A helical minibinder against a MerR family transcriptional regulator

The starting design is a minibinder of 74 residues in four helices, set against a MerR family transcriptional regulator from Bacillota.

Target sequence: MIYTIGEMAKQLNIPASTIRYYDSQGLLPFVERSKSGVRLFQEKDYEWLRVIGCLKKTGLSLDEIKDYIDLAMQGDQTLDQRLEMMLHQKEVLKQKIKEINNALDVVDYKCWFYQTAKEKGSSEAVKNMPDDQLSKKHSQTRTMLQRVNEN

Starting design: MLRRLLRRFRRAVRRGDRRRARRVMRRFRRYLRRFPEVYQMFASLFREFDDVVELQDMLEEFYITFRFYVLLLL

Computed backbone of the complex, before any changes:
Amino acid sequence: MIYTIGEMAKQLNIPASTIRYYDSQGLLPFVERSKSGVRLFQEKDYEWLRVIGCLKKTGLSLDEIKDYIDLAMQGDQTLDQRLEMMLHQKEVLKQKIKEINNALDVVDYKCWFYQTAKEKGSSEAVKNMPDDQLSKKHSQTRTMLQRVNEN
Amino acid sequence: MLRRLLRRFRRAVRRGDRRRARRVMRRFRRYLRRFPEVYQMFASLFREFDDVVELQDMLEEFYITFRFYVLLLL
């Protein structure tokens, strides 16, 4: 089955401009052109674009995705290089998990803050609570938020 | 500072002003490096910015996530 870029964009739920950019960067080696120059997409292009999307979500840059694709197309002779790339990506993902956990700590603090403010009838009352009335984690988060907002 | 920078970034993204978007993002990075724990929340976003700034649609998607993280600090 043959798809236009618009049909492909709709199926993948991404902008057509994103697909065009990926093509311009050499990420879509199988895309063909009609006589008039219109991009023609096949089922294998759909599957390939899904792989690109997954790799992007794991935090690879477009250049890194291209490098991985080029290596994978060469078969088993590049296993060592692909392993090295995946070991690096594992560390990148571990750092993203730490980033998400830090954000979750702030969300947890705000959940506690608003619940307590509802109970006390005032957000100002919660702001003025001494540190020894907060958990250690909430006290640390409050201090961090105060510092970053002082300037 | 964070509110003002976020407004400037939003405006640059809406106008497609990539040069200004880069300039404002550089100021965000510089400011937040003073607070290592906060900077770590944004580390992935700062790395991704250089890739996404070249495409308006990707930059707009980036802004949504970035704005959420900044609003958490406020």
């Amino acid at each position: 089955m043959i798809y236009t870029i618009g049909e492909m964009a709709k199926q993948l739920n991404i902008p057509a401009s994103t697909i065009r950019y990926y093509d311009s960067q050499g990420l879509l080696p199988f895309v063909e052109r009609s006589k008039s120059g219109v991009r023609l997409f096949q089922e294998k292009d759909y599957e390939w674009l899904r792989v690109i999307g997954c790799l992007k979500k794991t935090g690879l840059s477009l250049d890194e995705i291209k490098d991985y694709i080029d290596l994978a197309m060469q078969g088993d002779q590049t296993l060592d290089q692909r392993l090295e790339m995946m070991l690096h990506q594992k560390e990148v993902l571990k750092q993203k998990i730490k980033e998400i956990n830090n954000a979750l700590d702030v969300v947890d603090y705000k959940c506690w803050f608003y619940q307590t403010a509802k109970e006390k009838g005032s957000s100002e009352a919660v702001k003025n609570m001494p540190d020894d009335q907060l958990s250690k984690k909430h006290s640390q988060t409050r201090t961090m938020l105060q510092r970053v907002n002082e300037n | 500072m964070l509110r003002r920078l976020l407004r400037r970034f939003r405006r640059a993204v809406r106008r497609g002003d990539r040069r200004r978007a880069r300039r404002v993002m550089r100021r965000f990075r510089r400011y937040l490096r003073r607070f290592p724990e906060v900077y770590q929340m944004f580390a992935s976003l700062f790395r991704e910015f250089d890739d996404v700034v070249e495409l308006q649609d990707m930059l707009e998607e980036f802004y949504i996530t970035f704005r959420f993280y900044v609003l958490l600090l406020l």

Every structure and every shift in binding described here is computed, with no confirmation by experiment.

The binder lies across three patches. Its L2, Y31, F35, E37, V38 and L73 gather around the target's C-terminal stretch, from M144 to N151. Its M41, S44, Y69 and L72 follow the target helix running from K96 to K110. Finally, its D51, L55 and D57 reach the target's N-terminal region, at P15, S17, T18, Y21 and S61. Each variant is made from the best design so far, the parent sequence, and judged against it. All changes are in the binder.

The first variant is E54K/L73R. In the parent sequence, E54 grazes target Y21, while L73 rests on target L145 and hydrogen-bonds through its backbone to target N149. The variant is predicted to lower affinity sharply. No reliable placement of the binder emerges, so there are no new contacts to read. Putting a charge against a hydrophobic leucine is a plausible cost, but the two changes cannot be separated.

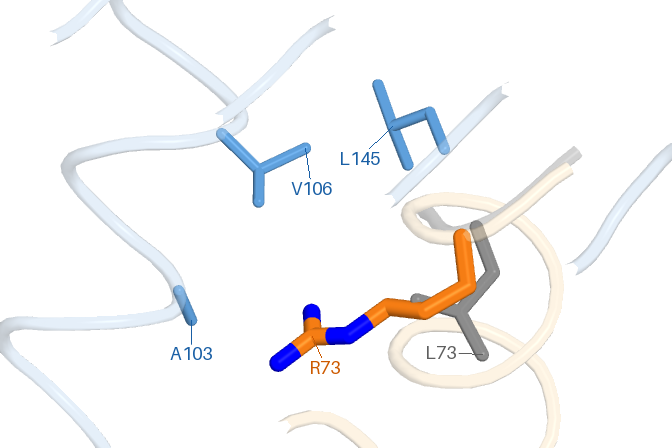
L73R near target A103, V106 and L145, with the old side chain gray, the new one orange and target residues blue. Dashes in these pictures mark polar contacts in a single prediction; the text counts only contacts that most of the models share.

A43P/L55N changes an alanine in helix 3 that skims target E99, and a loop leucine lying on target T18 and Y21. The prediction is a better binder, and both changes are carried forward. P43 sits against E99, and N55 keeps Y21 while hydrogen-bonding to the backbone of target S17. Binder M58 also settles onto T18. The closer fit, the added polar contact or both could explain the gain.

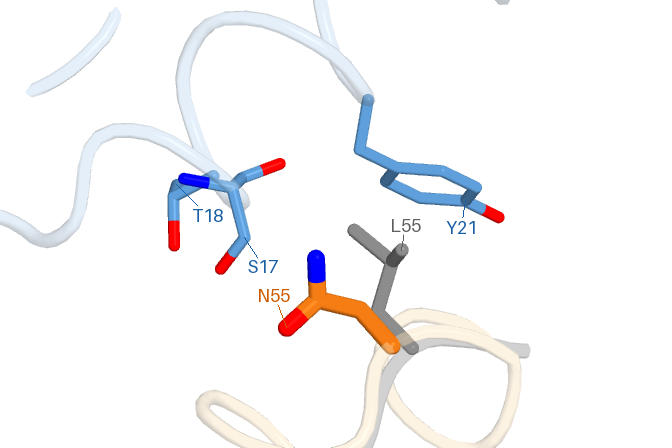
L55N with target S17, T18 and Y21.

Y31S/R47Y replaces a tyrosine that hydrogen-bonds to the backbone of target V148 and leans on target N151, along with an arginine at the fringe of target G59, E64 and V92. Applied to the parent sequence, it is expected to disfavor binding. Neither new residue holds a lasting contact, and binder L73 leaves target L145. Serine is probably too short to do the tyrosine's job, and a new salt bridge from binder E48 to target K96 does not rescue the pair.

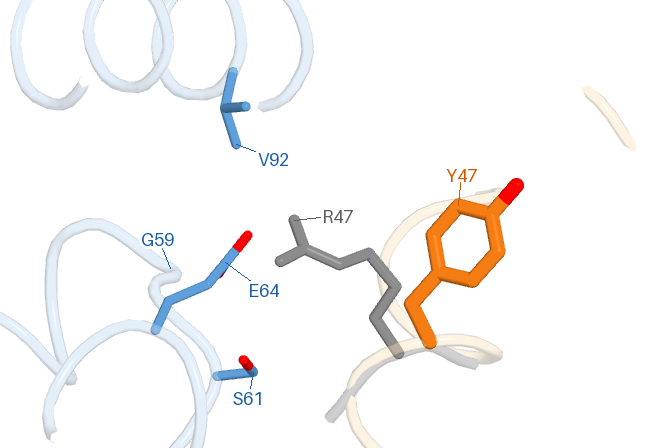
R47Y with target G59, S61, E64 and V92.

In Q40E/E54G, the original glutamine brushes target E99 and N102, and the glutamate lies against target Y21. The variant is predicted to roughly preserve affinity, so the parent sequence stays. E40 remains peripheral and G54 hardly reaches Y21, although the backbone of binder D51 gains a hydrogen bond to that tyrosine. Either the old side chains contribute little or small effects cancel.

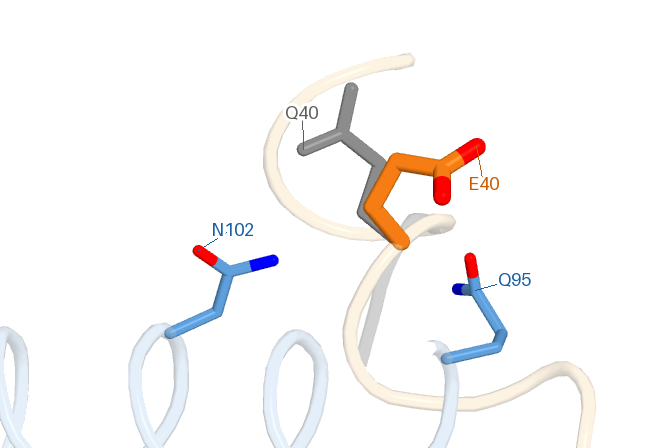
Q40E with target Q95 and N102.

V52Y alters a helix 3 valine that has no consistent contact with the target. It is modelled as a better binder and becomes the parent sequence. Y52 lies against target K56, probably because the longer aromatic side chain can reach the lysine's hydrocarbon stem. Elsewhere, the backbone of binder Q40 hydrogen-bonds to target N102, binder E48 pairs with target K96, and binder M58 meets target Y22.

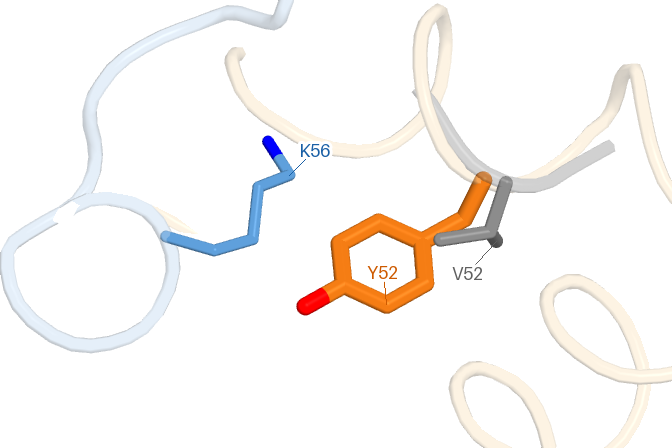
V52Y with target K56.

P43S/E54D/M58A/L74R changes the proline on target E99, the glutamate on target Y21, the methionine across target T18, Y21 and Y22, and the terminal leucine loosely beside target K110 and N149. Together they are computed to disfavor binding strongly. S43 and D54 make only glancing contact, and A58 disengages, while R74 gains a backbone hydrogen bond to K110. Lost packing at several sites is the likely cost.

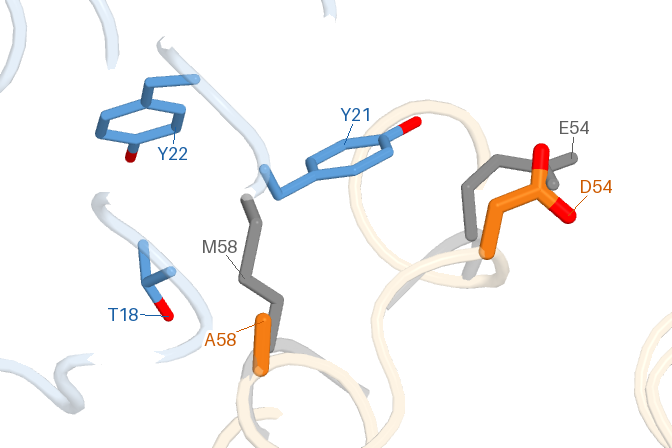
M58A and E54D with target T18, Y21 and Y22.

E54V/L74M again changes the glutamate on target Y21 and the leucine near target K110 and N149. Predicted affinity falls. Both replacements keep much the same contacts, so the local picture explains little. Farther off, binder Y52 gains target L60 and S61, but binder Q40 loses its hydrogen bond to target N102, and binder E48 its salt bridge to target K96.

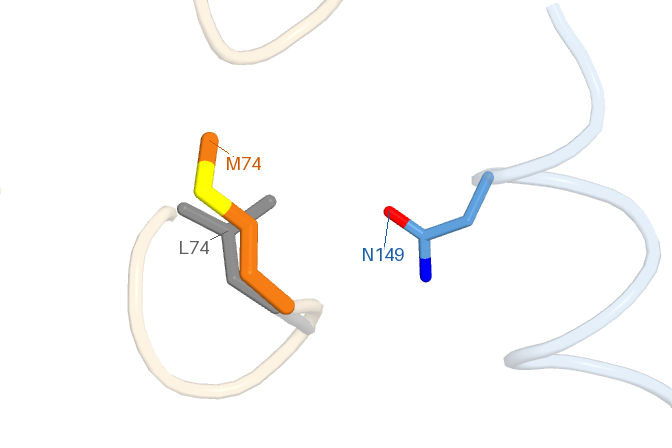
L74M with target N149.

V38A/E54R replaces a valine touching target M144 and V148, together with that same glutamate on target Y21. The calculation points to a better binder, and the pair is kept. A38 retains only M144, while R54 hydrogen-bonds to target Q25 and forms a salt bridge with target D63. Binder L73 also reaches M144, and binder M58 trades target T18 and Y22 for L62. Arginine's reach and charge plausibly suit its polar partners, though the smaller residue at 38 may also help the binder settle.

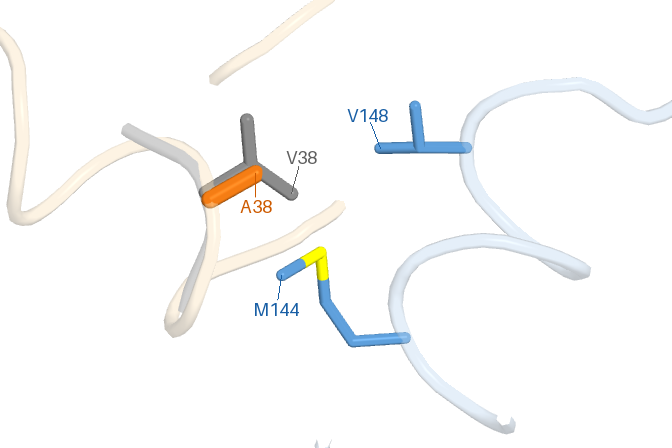
V38A with target M144 and V148.

Q40F/L74P changes the glutamine whose backbone bonds to target N102, and the terminal leucine that skims target K110 and N149. On this parent sequence, it is predicted to disfavor binding heavily. F40 keeps the backbone bond, and P74 nestles against target L145, V148 and N149. However, binder L72 loses its bond to K110, binder L73 leaves L145, and binder A38 leaves target M144. Proline may be gaining its contacts by distorting the end of helix 4, although F40 could share the blame.

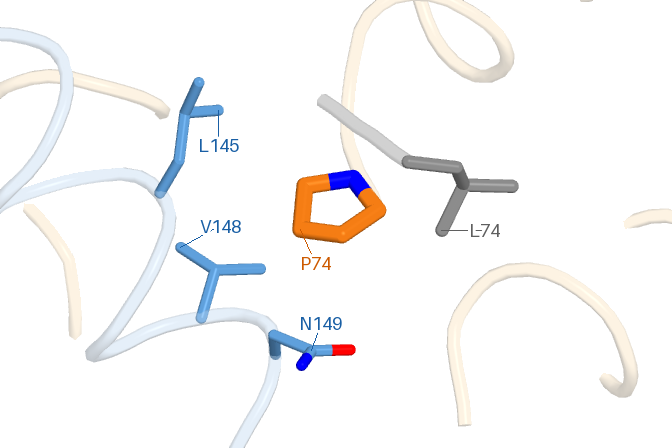
L74P with target L145, V148 and N149.

R8E/R29E/Q40S/M58F changes two arginines with no regular target partner, the glutamine at target N102, and the methionine now on target Y21 and L62. The result is a better predicted binder, and all four changes are carried forward. S40 bonds to N102 through both side chain and backbone, and F58 spreads across target T18, Y21, Y22 and K56. An aromatic ring seems well matched to this tyrosine-lined patch. E8 and E29 stay out of contact, but their effect on overall charge may matter too.

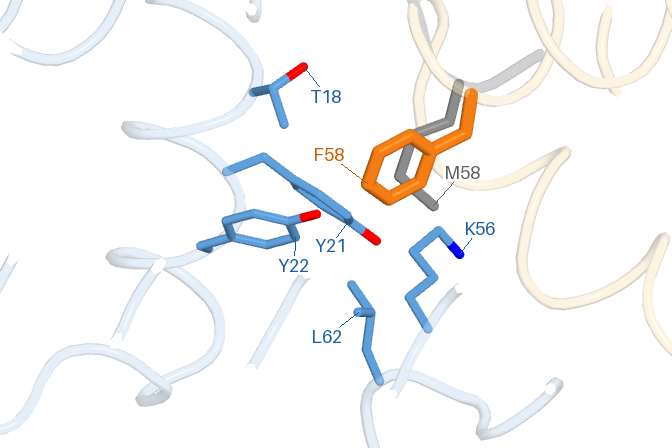
M58F with target T18, Y21, Y22, K56 and L62.

L45I alters a leucine that only brushes target E99. Computed affinity is essentially preserved, and the change is not adopted. Isoleucine makes the same faint contact, which suggests that the target hardly senses the difference in branching.

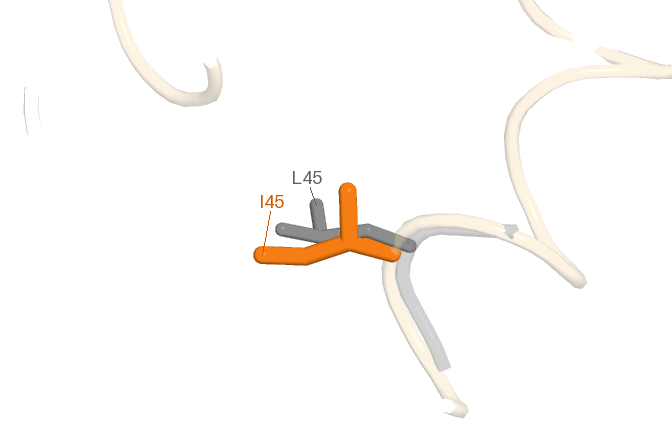
L45I, with no target residue near enough to be drawn.

In E29R/S40Q/P43K/F58M, the original E29 has no target partner, S40 bonds to target N102, P43 rests on target E99, and F58 covers target T18, Y21, Y22 and K56. The changes are expected to disfavor binding strongly. Q40 loses the hydrogen bonds, K43 only grazes target Q95 and E99, and M58 falls back to target Y21 and L62. Several footholds apparently loosen at once, and placing a lysine near E99 yields no salt bridge.

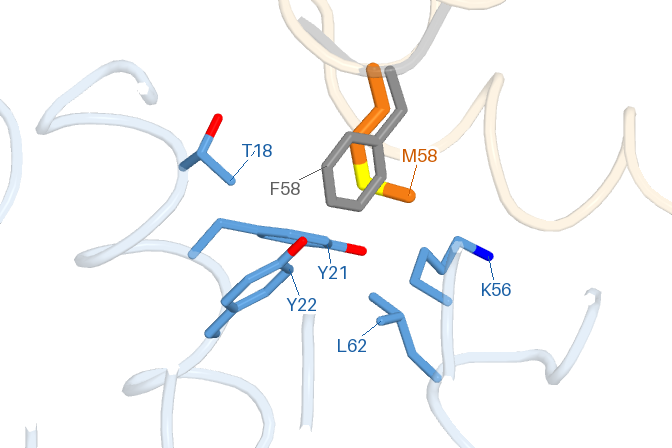
F58M with target T18, Y21, Y22, K56 and L62.

D51L replaces an aspartate that forms a salt bridge with target K56, touches target S61 and hydrogen-bonds to the backbone of target L62. This variant is predicted to lower affinity. Leucine lies against target G59 and S61 but can make neither polar interaction, and binder S40 loses its bonds to target N102. Since the change stands alone, it is good evidence that this site prefers a carboxylate to a hydrophobic group of similar shape.

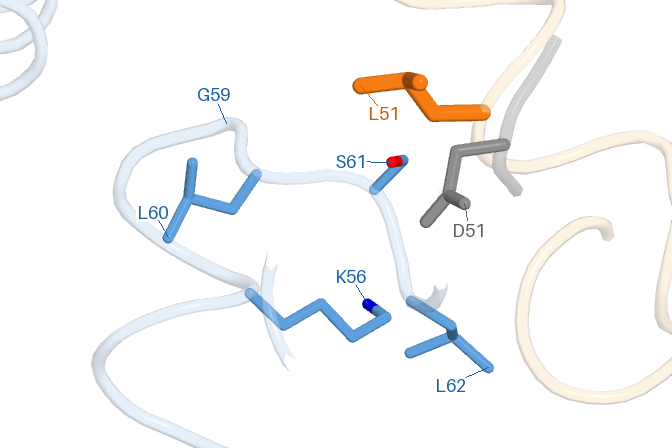
D51L with target K56, G59, L60, S61 and L62.

P43A/R54D changes the proline on target E99 and the arginine engaging target Q25 and D63. It is modelled as a worse binder. A43 scarcely meets E99, and D54 gives up both of the arginine's partners for a slight touch on target Y21. A short acid would be a poor match for D63, though losing the proline may contribute as well.

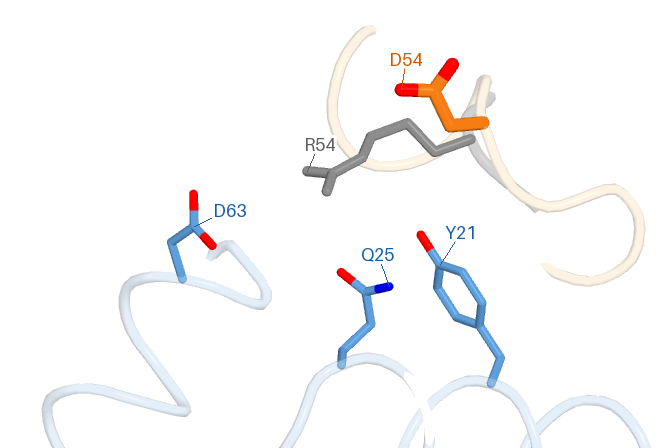
R54D with target Y21, Q25 and D63.

M41Y/P43R replaces the methionine lying on target N102 and A103, and the proline on target E99. Applied to the parent sequence, it greatly disfavors predicted binding. Y41 adds target V106 and M144, but R43 only skims target Q95 and E99. Binder A38 loses M144, and binder S40 its backbone bond to N102. The bulkier pair may keep helix 3 from seating closely.

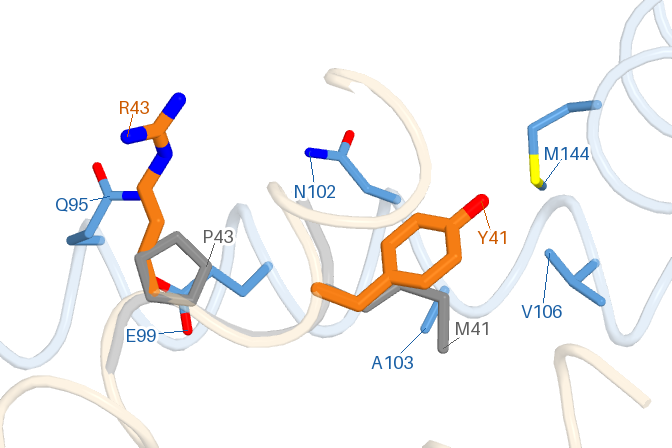
M41Y and P43R with target Q95, E99, N102, A103, V106 and M144.

L32N/F35M changes a leucine at the edge of target V148 and a phenylalanine resting on target R147 and V148. Affinity is computed to drop. N32 has no stable contact, and M35 keeps only R147. Binder Y31 also loses both its packing and its hydrogen bond at V148, although binder Y39 moves in. The original pair probably supports a hydrophobic cluster around that valine.

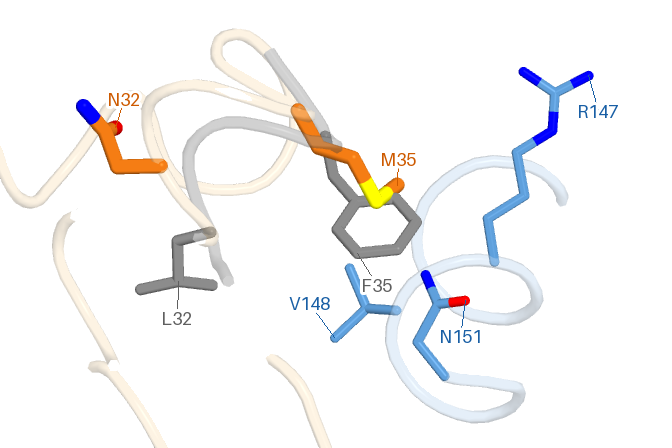
F35M and L32N with target R147, V148 and N151.

In L2Y/L72Q, the first leucine touches target V148, while the second sits on target V107 and bonds through its backbone to target K110. The prediction is a worse binder. Y2 keeps V148 and adds a hydrogen bond to target N149, whereas Q72 keeps the backbone bond but loses V107. Binder Y31 stops packing against V148, and binder L73 against target L145. The lost hydrophobic contact likely outweighs the polar gains.

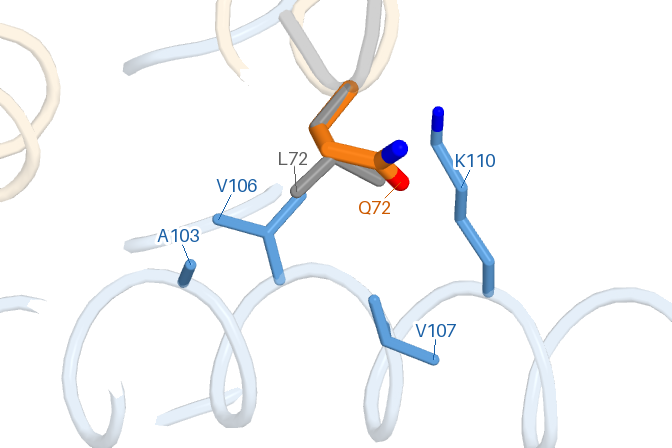
L72Q with target A103, V106, V107 and K110.

P43S/L74R changes the proline on target E99 and the last leucine, loosely placed by target K110 and N149. It is expected to disfavor binding. R74 makes a backbone hydrogen bond to K110, but S43 slips away from E99, and binder S40 loses its backbone bond to target N102. The same pair fared far worse alongside E54D/M58A, which suggests those changes carried their own cost, albeit on a different parent sequence.

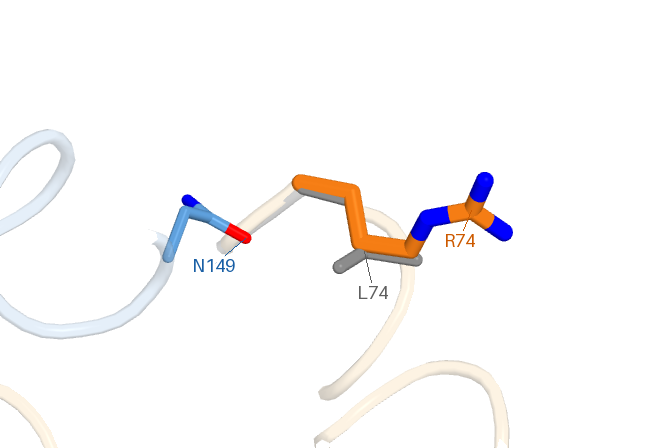
L74R with target N149.

P43R/N55D replaces the proline on target E99 and the asparagine against target Y21. Predicted affinity falls steeply. R43 merely brushes target Q95 and E99, and D55 leaves the interface. Hydrogen bonds also disappear between binder S40, D51 and D57 and, respectively, target N102, L62 and T18. Another acid near D51 and D57 may unsettle the loop, on top of any cost of removing the proline.

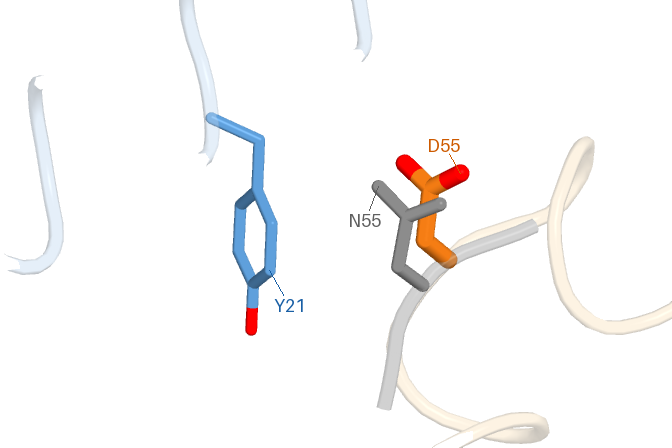
N55D with target Y21.

The best design overall is the one reached with R8E/R29E/Q40S/M58F, which also carries A43P/L55N, V52Y and V38A/E54R. It is predicted to bind far better than the start, and its interface is modelled with confidence.

Final design: MLRRLLREFRRAVRRGDRRRARRVMRRFERYLRRFPEAYSMFPSLFREFDDYVRNQDFLEEFYITFRFYVLLLL

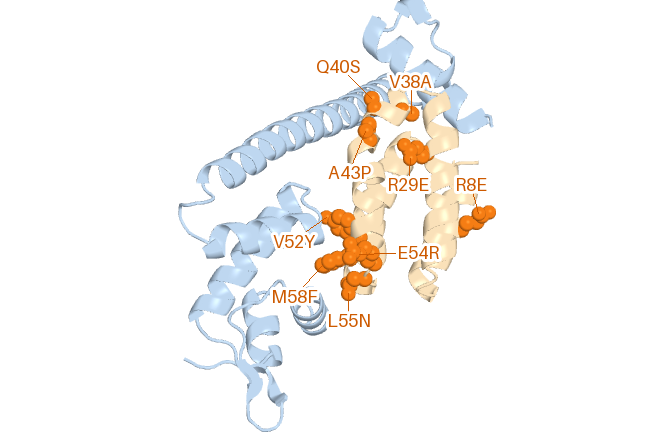
The whole final complex, with the target pale blue, the binder pale orange and the side chains that differ from the start as orange spheres.

At the target's N-terminal region, the predictions favor aromatic packing flanked by matched charges. That means binder Y52 on target K56, binder F58 against target Y21 and Y22, an aspartate at binder 51 for K56 and the target's L62 backbone, and an arginine at binder 54 for target Q25 and D63. A neutral binder N55 stays on Y21, while binder D57 bonds to target S17 and T18. Of these, only positions 51 and 52 are tested by single changes.

Along the target's K96 to K110 helix, they favor compact side chains, with binder S40 bonding to target N102 and binder P43 against target E99, supported by binder M41, S44 and E48. Every variant that removes the proline does worse and loses the backbone bond from position 40, though each carries other changes. Around target V107, M144, L145 and V148, they favor keeping the binder's largely hydrophobic L2, Y31, F35, L72 and L73.

The predictions argue against long basic residues at binder 43, leucine at 51, aspartate at 54 or 55, a smaller side chain at 58, and polar replacements at 31, 32, 72 or 73. Nor do they reward a new contact for its own sake, since variants with Y2, Y41 or P74 touch more of the target at those positions while other binder residues lose their hold.